# Minibinder substitutions against a phage tail protein

The target was a phage tail protein from the Pseudomonas aeruginosa group, possibly just one domain of it.

Target sequence: MPIYYSDSLSGFIDSDLQSVPVDAVPVDQETHKALLCGQSGANEISMSAGGVLSLKERSRSPLDLAAGERAWRDGELLKTDCFTIRHREELELGVKTTLTSVEFHELLSYRQRLREWPETEDFPMGSERPQTPSCISSAFE

Starting binder: SEEELILEAHALMRREIGFSLSAEQFARFMRAAKANEGGSLDSFLRLLALNDPGFQELYRDYQAGKARERFQRLYDRMRDILGDYFDQ

Here is the predicted structure of the unmutated complex.
């Protein structure tokens, strides 16, 4: 099974199933397993000018930063789903709501800012994330 | 944009199968697939297996013919997200 590593792809490829880039070097099975295992966490594979593979500290590309911010945004939408569901159920049952209508509006506004976060000028700089509303922060004291 | 489509496809795959490919690695694989007319399900899953040790068990299931419809539907969803990207 002919395995190669391509520095331009930052990955291993199978020459039987993928086109082999001109920069690719052959990799035996033991080396593949060792590098793949060591790549976990904060390390990435690096290729020297002579085609020698080693591990180095992972650099954070702009695309990786954007992926992280999108993952955070999705997690916040998921975490806040329960507040919207609960409020709507309370209204349907005609019972006193946990959130006031002002607080619910703040929650919906926050969720809209989360949806829009990837389109903001400062994305993906994490310091400019939408601020969590106090109404849900207080609920977790 | 091209970046947004790639990030959406990456998020789908991470959510559905839990792979550990970075967004940058995934993007490079998709660019190579575009240069080869979009690639195939077989070639894509092989790339995942070679580059993500956590995918090995799922890949053995795929090789055994298990869950092929699930993998095909997931791949089709990824291709739908990337449709404009691959058609350019």
């Amino acid at each position: 099974m002919p395995i190669y590593y391509s520095d331009s792809l930052s990955g291993f490829i199978d020459s039987d199933l993928q086109s082999v880039p001109v920069d690719a070097v052959p990799v035996d099975q033991e080396t593949h397993k060792a590098l793949l295992c060591g790549q976990s966490g904060a390390n990435e594979i690096s290729m020297s000018a002579g085609g020698v593979l080693s591990l180095k500290e992972r650099s954070r590309s702009p695309l990786d930063l954007a992926a992280g911010e999108r993952a955070w945004r999705d997690g916040e939408l998921l975490k806040t789903d329960c507040f919207t569901i609960r409020h709507r159920e309370e209204l349907e049952l005609g019972v006193k709501t946990t959130l006031t209508s002002v607080e619910f509006h703040e929650l919906l506004s926050y969720r809209q800012r989360l949806r829009e976060w990837p389109e903001t000028e400062d994305f993906p700089m994490g310091s400019e994330r939408p601020q969590t509303p106090s109404c849900i922060s207080s609920a977790f004291e | 944009s091209e970046e947004e489509l790639i990030l959406e496809a990456h998020a789908l795959m991470r959510r559905e199968i839990g792979f550990s490919l970075s967004a940058e690695q995934f993007a490079r694989f998709m660019r190579a697939a575009k240069a080869n007319e979009g690639g195939s399900l077989d070639s894509f899953l092989r790339l995942l297996a070679l580059n993500d040790p956590g995918f090995q068990e799922l890949y053995r299931d795929y090789q055994a013919g298990k869950a092929r419809e699930r993998f095909q539907r997931l791949y089709d969803r990824m291709r739908d997200i990337l449709g404009d990207y691959f058609d350019q």

All structures and binding outcomes here are computational predictions, not assay results.

## Trial 1: E to N at position 37, S to L at position 43, A to D at position 67

Binder S43, in helix 3, hydrogen-bonded through its backbone to target Q18, while loop residues E37 and A67 made no lasting contact. Versus the running best, here the starting design, the variant was predicted to bind about equally well and was not kept. None of the new residues engaged the target, so the Q18 bond seemed dispensable.

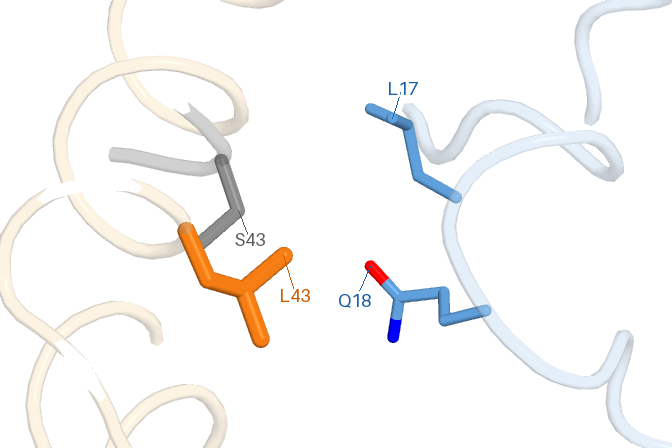
S to L at position 43 near target L17 and Q18, with the old side chain gray, the new one orange and target residues blue. In every panel, a dashed line is a polar contact in that particular model; the description keeps to bonds found in a majority of the models.

## Trial 2: E to A at position 4, R to K at position 28, F to R at position 29

In binder helix 2, R28 hydrogen-bonded to target S10 and the D7 and S8 backbone, and F29 lay against L9 and G11. Binder E4 only grazed target R70. The complex was predicted to form less readily. K28 merely rested on target S10, while R29 hydrogen-bonded to S10 and Q39. These bonds probably did not repay the lost nonpolar cover over L9 and G11.

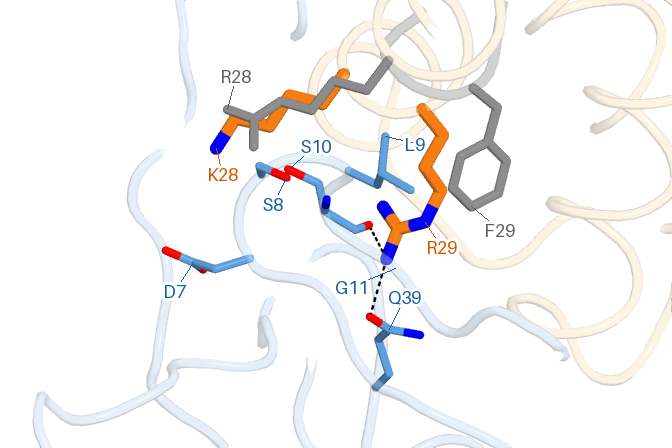
R to K at position 28 and F to R at position 29, with target D7 through G11 and Q39.

## Trial 3: R to F at position 28, L to A at position 50

Binder R28 bonded to the target's D7–S10 stretch. L50, in helix 3, nestled among target I3, F12, I13 and D14, its backbone bonded to H32. The variant showed far poorer predicted binding. It could not be placed reliably on the target. Alanine probably left a largely hydrophobic patch uncovered, and phenylalanine lacks arginine's hydrogen-bond donors.

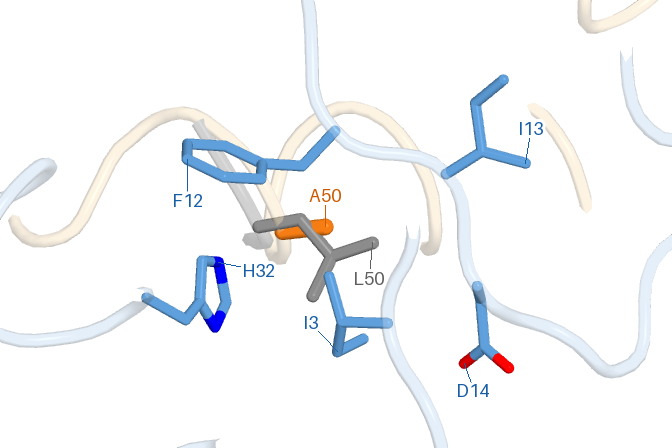
L to A at position 50, with target I3, F12, I13, D14 and H32.

## Trial 4: N to D at position 36, R to Q at position 46

Binder N36 brushed target S19, while R46 touched L17 and formed a salt bridge with D14. Versus the running best, this was probably an equally good binder, and it was set aside. D36 stayed peripheral, and Q46 kept only the contact with target L17, suggesting that the salt bridge added little.

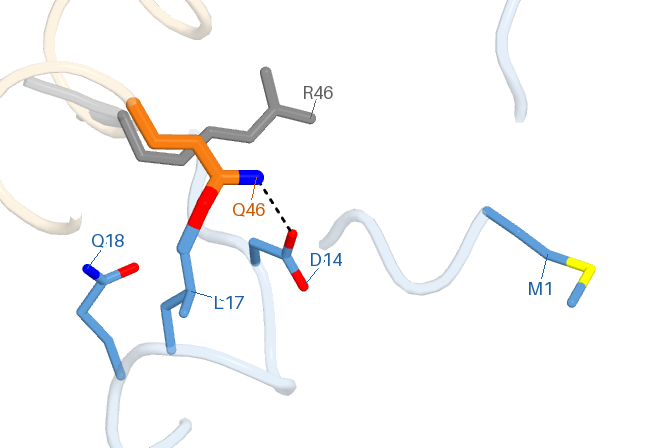
R to Q at position 46, with target D14, L17 and Q18.

## Trial 5: R to K at position 28, M to L at position 30, P to L at position 53

Binder R28 bonded around target S10, M30 was off the interface, and P53, in helix 4, leaned on target L36. The complex was expected to form about as readily, so nothing carried forward. K28 touched target S10, L30 stayed uninvolved and L53 reached C37. Arginine's backbone bonds apparently could be spared.

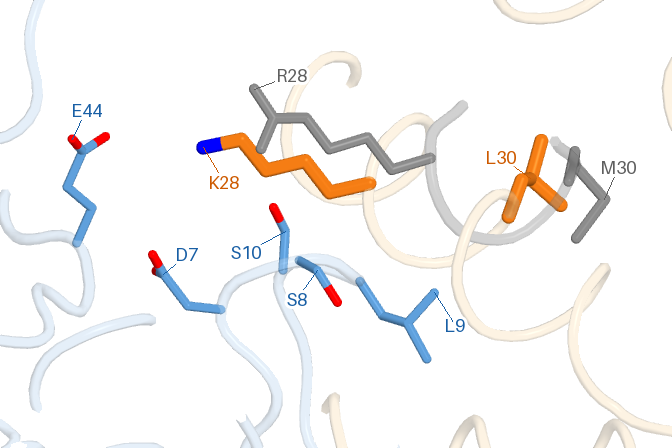
R to K at position 28 and M to L at position 30, with target D7 through S10 and E44.

## Trial 6: E to Y at position 4, E to N at position 24, R to F at position 46

Binder E4 skimmed target R70, E24 touched S61 and bonded through its backbone to D64, and R46 paired with D14. The variant showed poorer computed binding. Y4 and N24 kept the old contacts, and F46 lay against target D14 and L17. An aromatic ring may suit that acidic neighbor less well than glutamine did, but no single cause stood out.

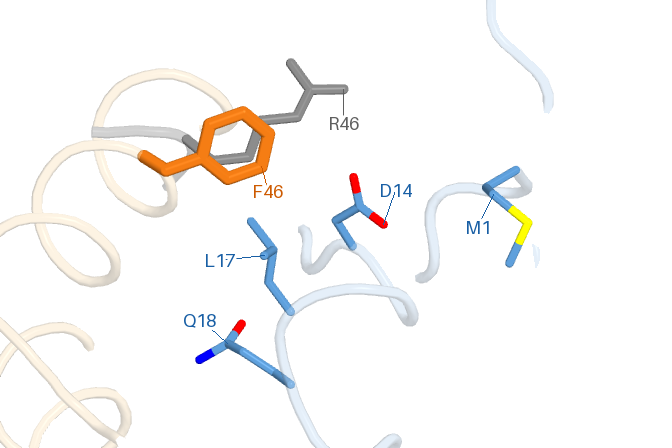
R to F at position 46, with target D14, L17 and Q18.

## Trial 7: R to K at position 28, P to I at position 53

Binder R28 engaged target D7 through S10, and P53 touched L36. The variant was predicted to match the running best and was not adopted. K28 touched target S10 and formed a salt bridge with E44, while I53 covered L36 and C37. Lysine and an aliphatic residue again seemed acceptable at these positions.

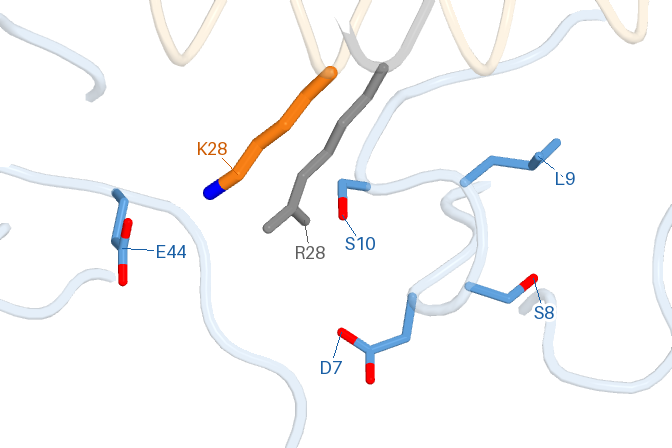
R to K at position 28, with target D7 through S10 and E44.

## Trial 8: S to W at position 22, A to W at position 23, N to M at position 51

Binder S22 lightly touched target R58 and D64, and A23 sat against L63 with a backbone bond to D64. N51 lay along the target strand at G11 and F12, bonding to the F12 backbone. The complex was predicted to form far less readily. No dependable binding arrangement emerged. The tryptophans may have crowded the helical region around target L63, and methionine could not reproduce asparagine's hydrogen bond.

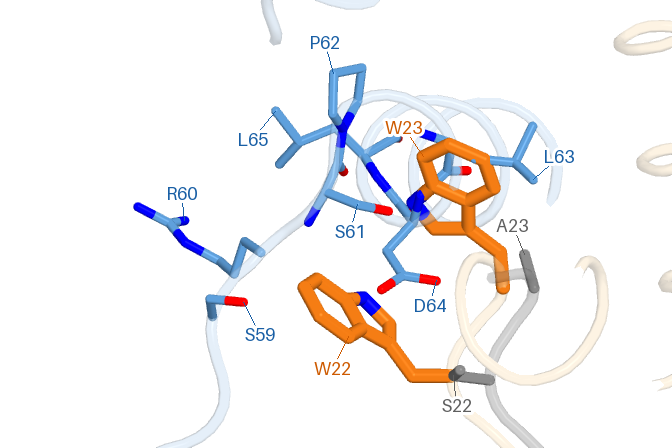
S to W at position 22 and A to W at position 23 near target S61, L63 and D64, with the variant overlaid on the earlier pose.

## Trial 9: L to R at position 50, N to Q at position 51

Binder L50 and N51 together covered target I3 and the G11–D14 strand. The variant showed much poorer predicted binding. R50 formed a salt bridge with target D14 but left F12 and I13, while Q51 kept the F12 bond but left G11. Both longer side chains probably fitted the strand less closely.

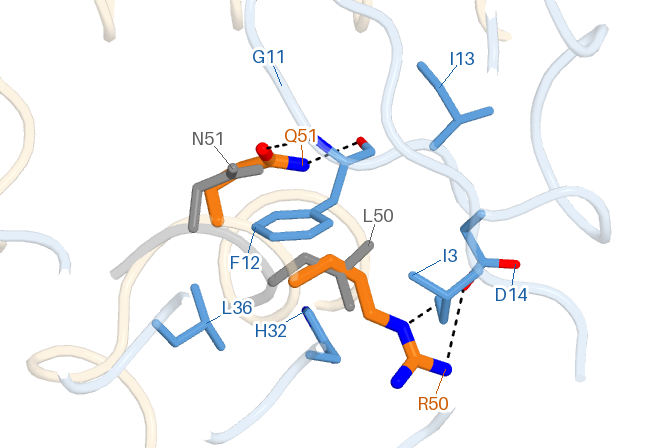
L to R at position 50 and N to Q at position 51, with target I3, G11 through D14, and H32.

## Trial 10: E to Q at position 4, A to L at position 23, E to L at position 24

Binder E4 was marginal, whereas A23 and E24 met target L63 and S61, both bonding through their backbones to D64. Versus the running best, this was probably a far weaker binder. The binder shifted, none of the new residues held a contact, and its L7 left target L63, A67 and R70. The start of helix 2 may have had no room for the leucines.

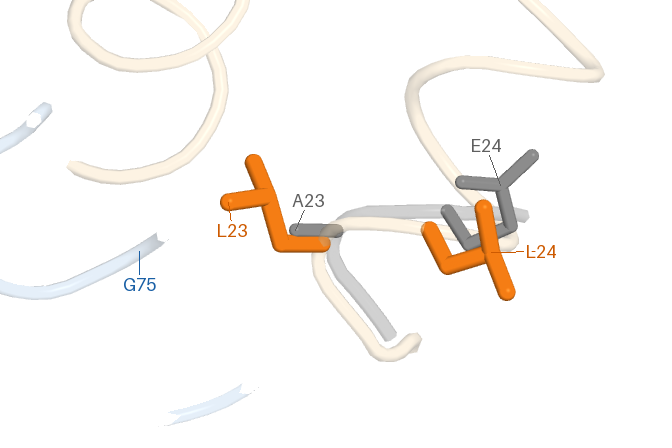
A to L at position 23 and E to L at position 24 near target G75, with the old binder overlaid on the new pose.

## Trial 11: E to V at position 3, E to Q at position 4, L to W at position 50

Binder E3 rested on target L63, E4 grazed R70, and L50 filled the patch around F12. The complex was expected to form less readily. V3 and Q4 made only glancing contact. W50 hydrogen-bonded to target D14 but lost F12 and I13, suggesting that shape mattered as well as hydrophobicity.

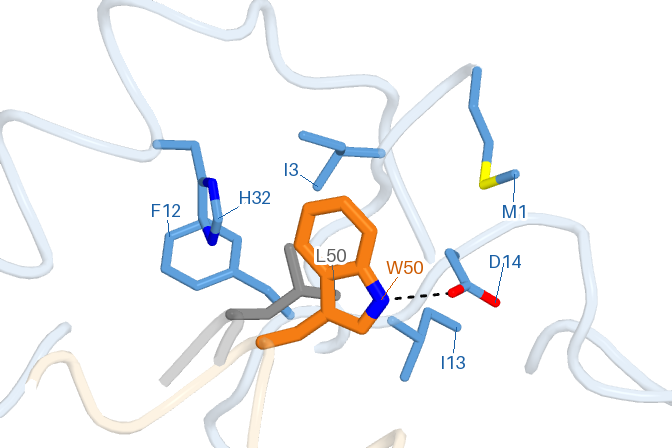
L to W at position 50, with target I3, F12, I13, D14 and H32.

## Trial 12: Q to V at position 25, L to N at position 50

Binder Q25 hydrogen-bonded to the backbone of target S10, and L50 covered I3 and F12 through D14. The variant showed far poorer modelled binding. Both replacements only skimmed the target, and binder L47 lost target I13. Valine has no side-chain donor, and polar asparagine was probably a poor cover for this patch.

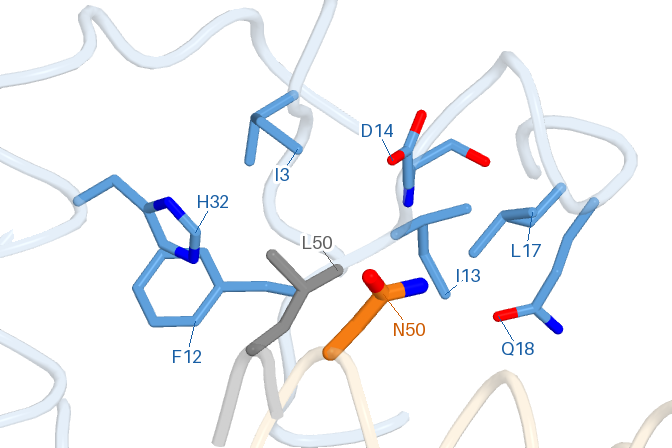
L to N at position 50, with target I3, F12, I13, D14 and H32.

## Trial 13: A to D at position 11, R to K at position 28

Binder A11, in helix 1, made no lasting contact, and R28 bonded to target D7, S8 and S10. Versus the running best, this was probably the stronger binder, and both substitutions carried forward.

D11 formed a salt bridge with target R70, despite lying near the like-charged D74. Binder R14 now paired with D74 and touched A71, while K28 retained L9 and S10. Earlier K28 variants had brought no gain, so charge pairing along the target helix was the likelier explanation, although D11 was never tested alone.

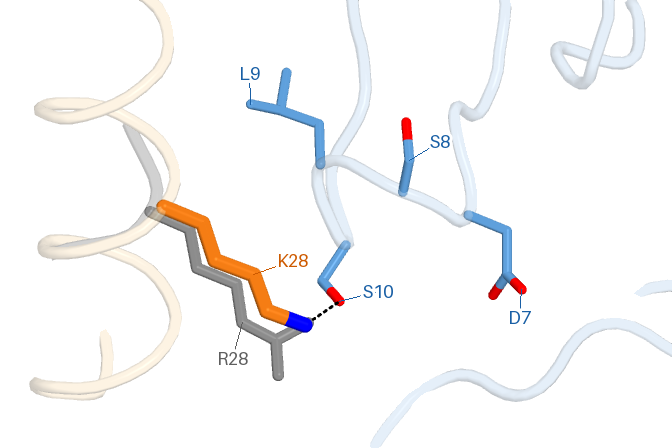
R to K at position 28, with target D7 through S10.

## Trial 14: D to Q at position 11, A to N at position 23, Q to T at position 25

Binder D11 paired with target R70, A23 sat against L63, and Q25 bonded to S10. The complex was predicted to form far less readily. None of the replacements held a contact, and binder E3 and L7 lost target L63. Removing the charge while enlarging residue 23 may have unseated this side of the interface.

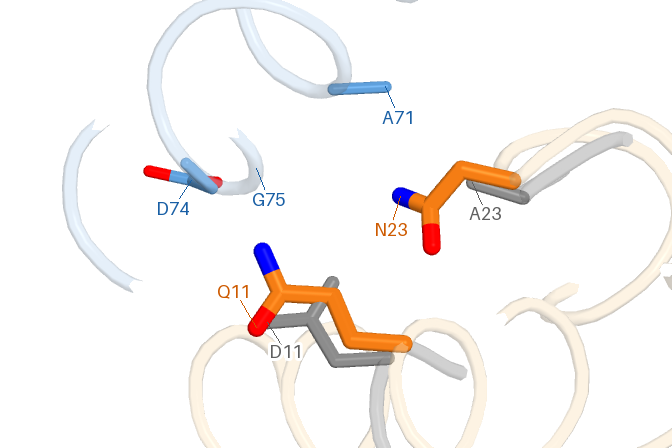
D to Q at position 11 and A to N at position 23 near target A71, D74 and G75, with the old binder overlaid on the new pose.

## Trial 15: E to A at position 4, N to Q at position 51

Binder E4 had no lasting contact, while N51 lay against target G11 and F12. The variant showed much poorer predicted binding. A4 brushed target R70, and Q51 kept the F12 bond but again lost G11. Binder D11 also lost its salt bridge. Glutamine's extra methylene may have disturbed the fit, though A4 could have contributed.

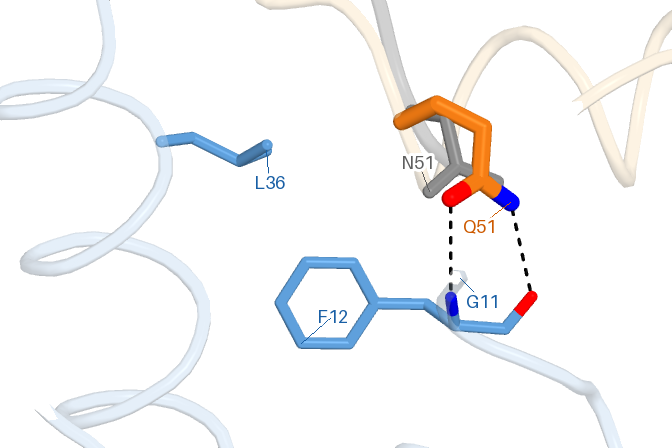
N to Q at position 51, with target G11, F12 and L36.

## Trial 16: D to Q at position 11, L to N at position 50, P to E at position 53

Binder D11 paired with target R70, L50 covered the F12 patch, and P53 touched L36. Versus the running best, this was probably the weaker binder. Q11 hydrogen-bonded to target R70 and D74, N50 bonded to D14 but left I3 and I13, and E53 touched L36 and C37. Binder R14 lost target D74. The new hydrogen bonds apparently did not replace the salt bridges and hydrophobic contact.

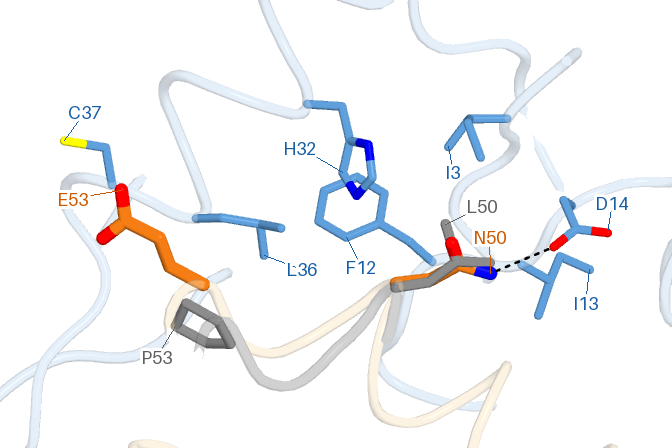
L to N at position 50 and P to E at position 53, with target I3, F12, I13, D14, L36 and C37.

## Trial 17: F to I at position 19, N to Q at position 36, S to L at position 43

Binder F19 was off the interface, while N36 and S43 now just brushed target Q18 and L17, respectively. The complex was predicted to form more readily, and this variant became the running best.

Q36 hydrogen-bonded to the backbone of target L17, L43 settled against L17 and Q18, and I19 remained uninvolved. A better hold on this target loop probably helped. L43 had made no contact in trial 1, so its value may have depended on the other substitutions.

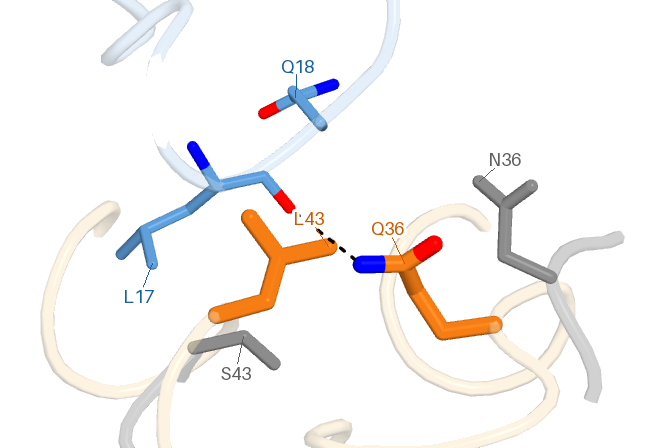
S to L at position 43 and N to Q at position 36, with target L17 and Q18.

## Trial 18: R to K at position 14, A to Y at position 23, L to V at position 43

Binder R14 paired with target D74, A23 met L63 and D64, and L43 covered L17 and Q18. The variant showed far poorer computed binding. V43 kept its contacts, but K14 disengaged. Y23 touched target L63 and A67 without the D64 bond, and binder E3 and L7 lost L63. The tyrosine probably wedged helix 1 away.

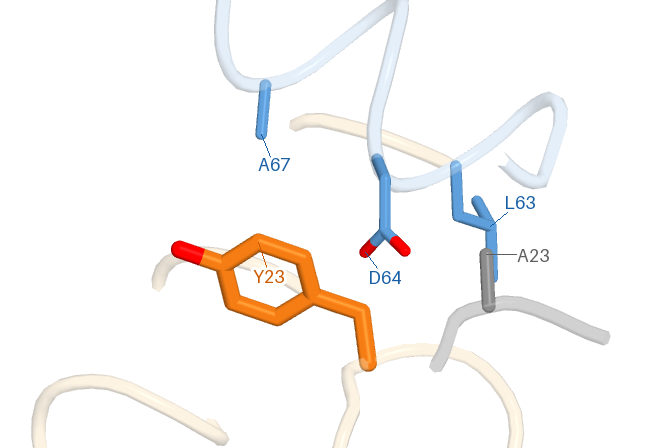
A to Y at position 23, with target L63, D64 and A67.

## The overall best design and what the target favored

The trial 17 design was the overall best, predicted to bind far better than the start, with a confidently modelled interface. It carried D11, I19, K28, Q36 and L43.

Final binder: SEEELILEAHDLMRREIGISLSAEQFAKFMRAAKAQEGGSLDLFLRLLALNDPGFQELYRDYQAGKARERFQRLYDRMRDILGDYFDQ

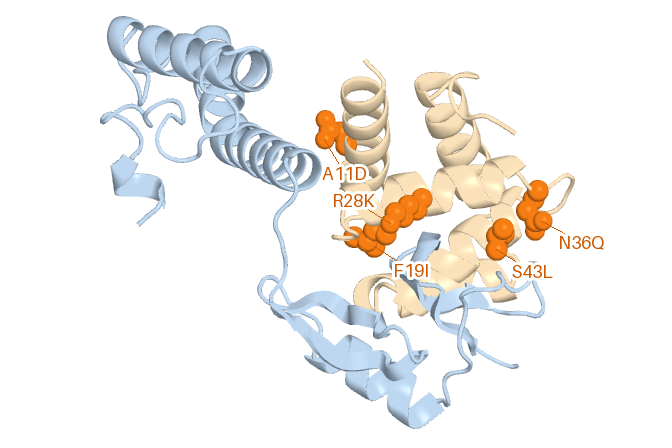
The final complex, with the target pale blue, the binder pale orange and the side chains that differ from the start as orange spheres.

Substitutions always came in groups, so preferences at single positions remain inferences. Along the target's G11–D14 strand, the predictions favored binder L50 for hydrophobic cover and N51 for a short hydrogen-bonding side chain, flanked by F29 and L47. At target S10, they favored Q25 and either lysine or arginine at binder position 28.

Along the target's L63–D74 helix, they favored a small A23, a nonpolar L7, and complementary charges, with binder D11 facing R70 and R14 facing D74. At the target's L17–Q18 loop, they favored binder Q36 and L43 together. Binder position 46 tolerated glutamine, and position 53 tolerated leucine or isoleucine.

The predictions argued against enlarging binder residue 23, lengthening residue 51, or trading L50's close fit for a smaller, bulkier or polar side chain, even one that gained a hydrogen bond or salt bridge.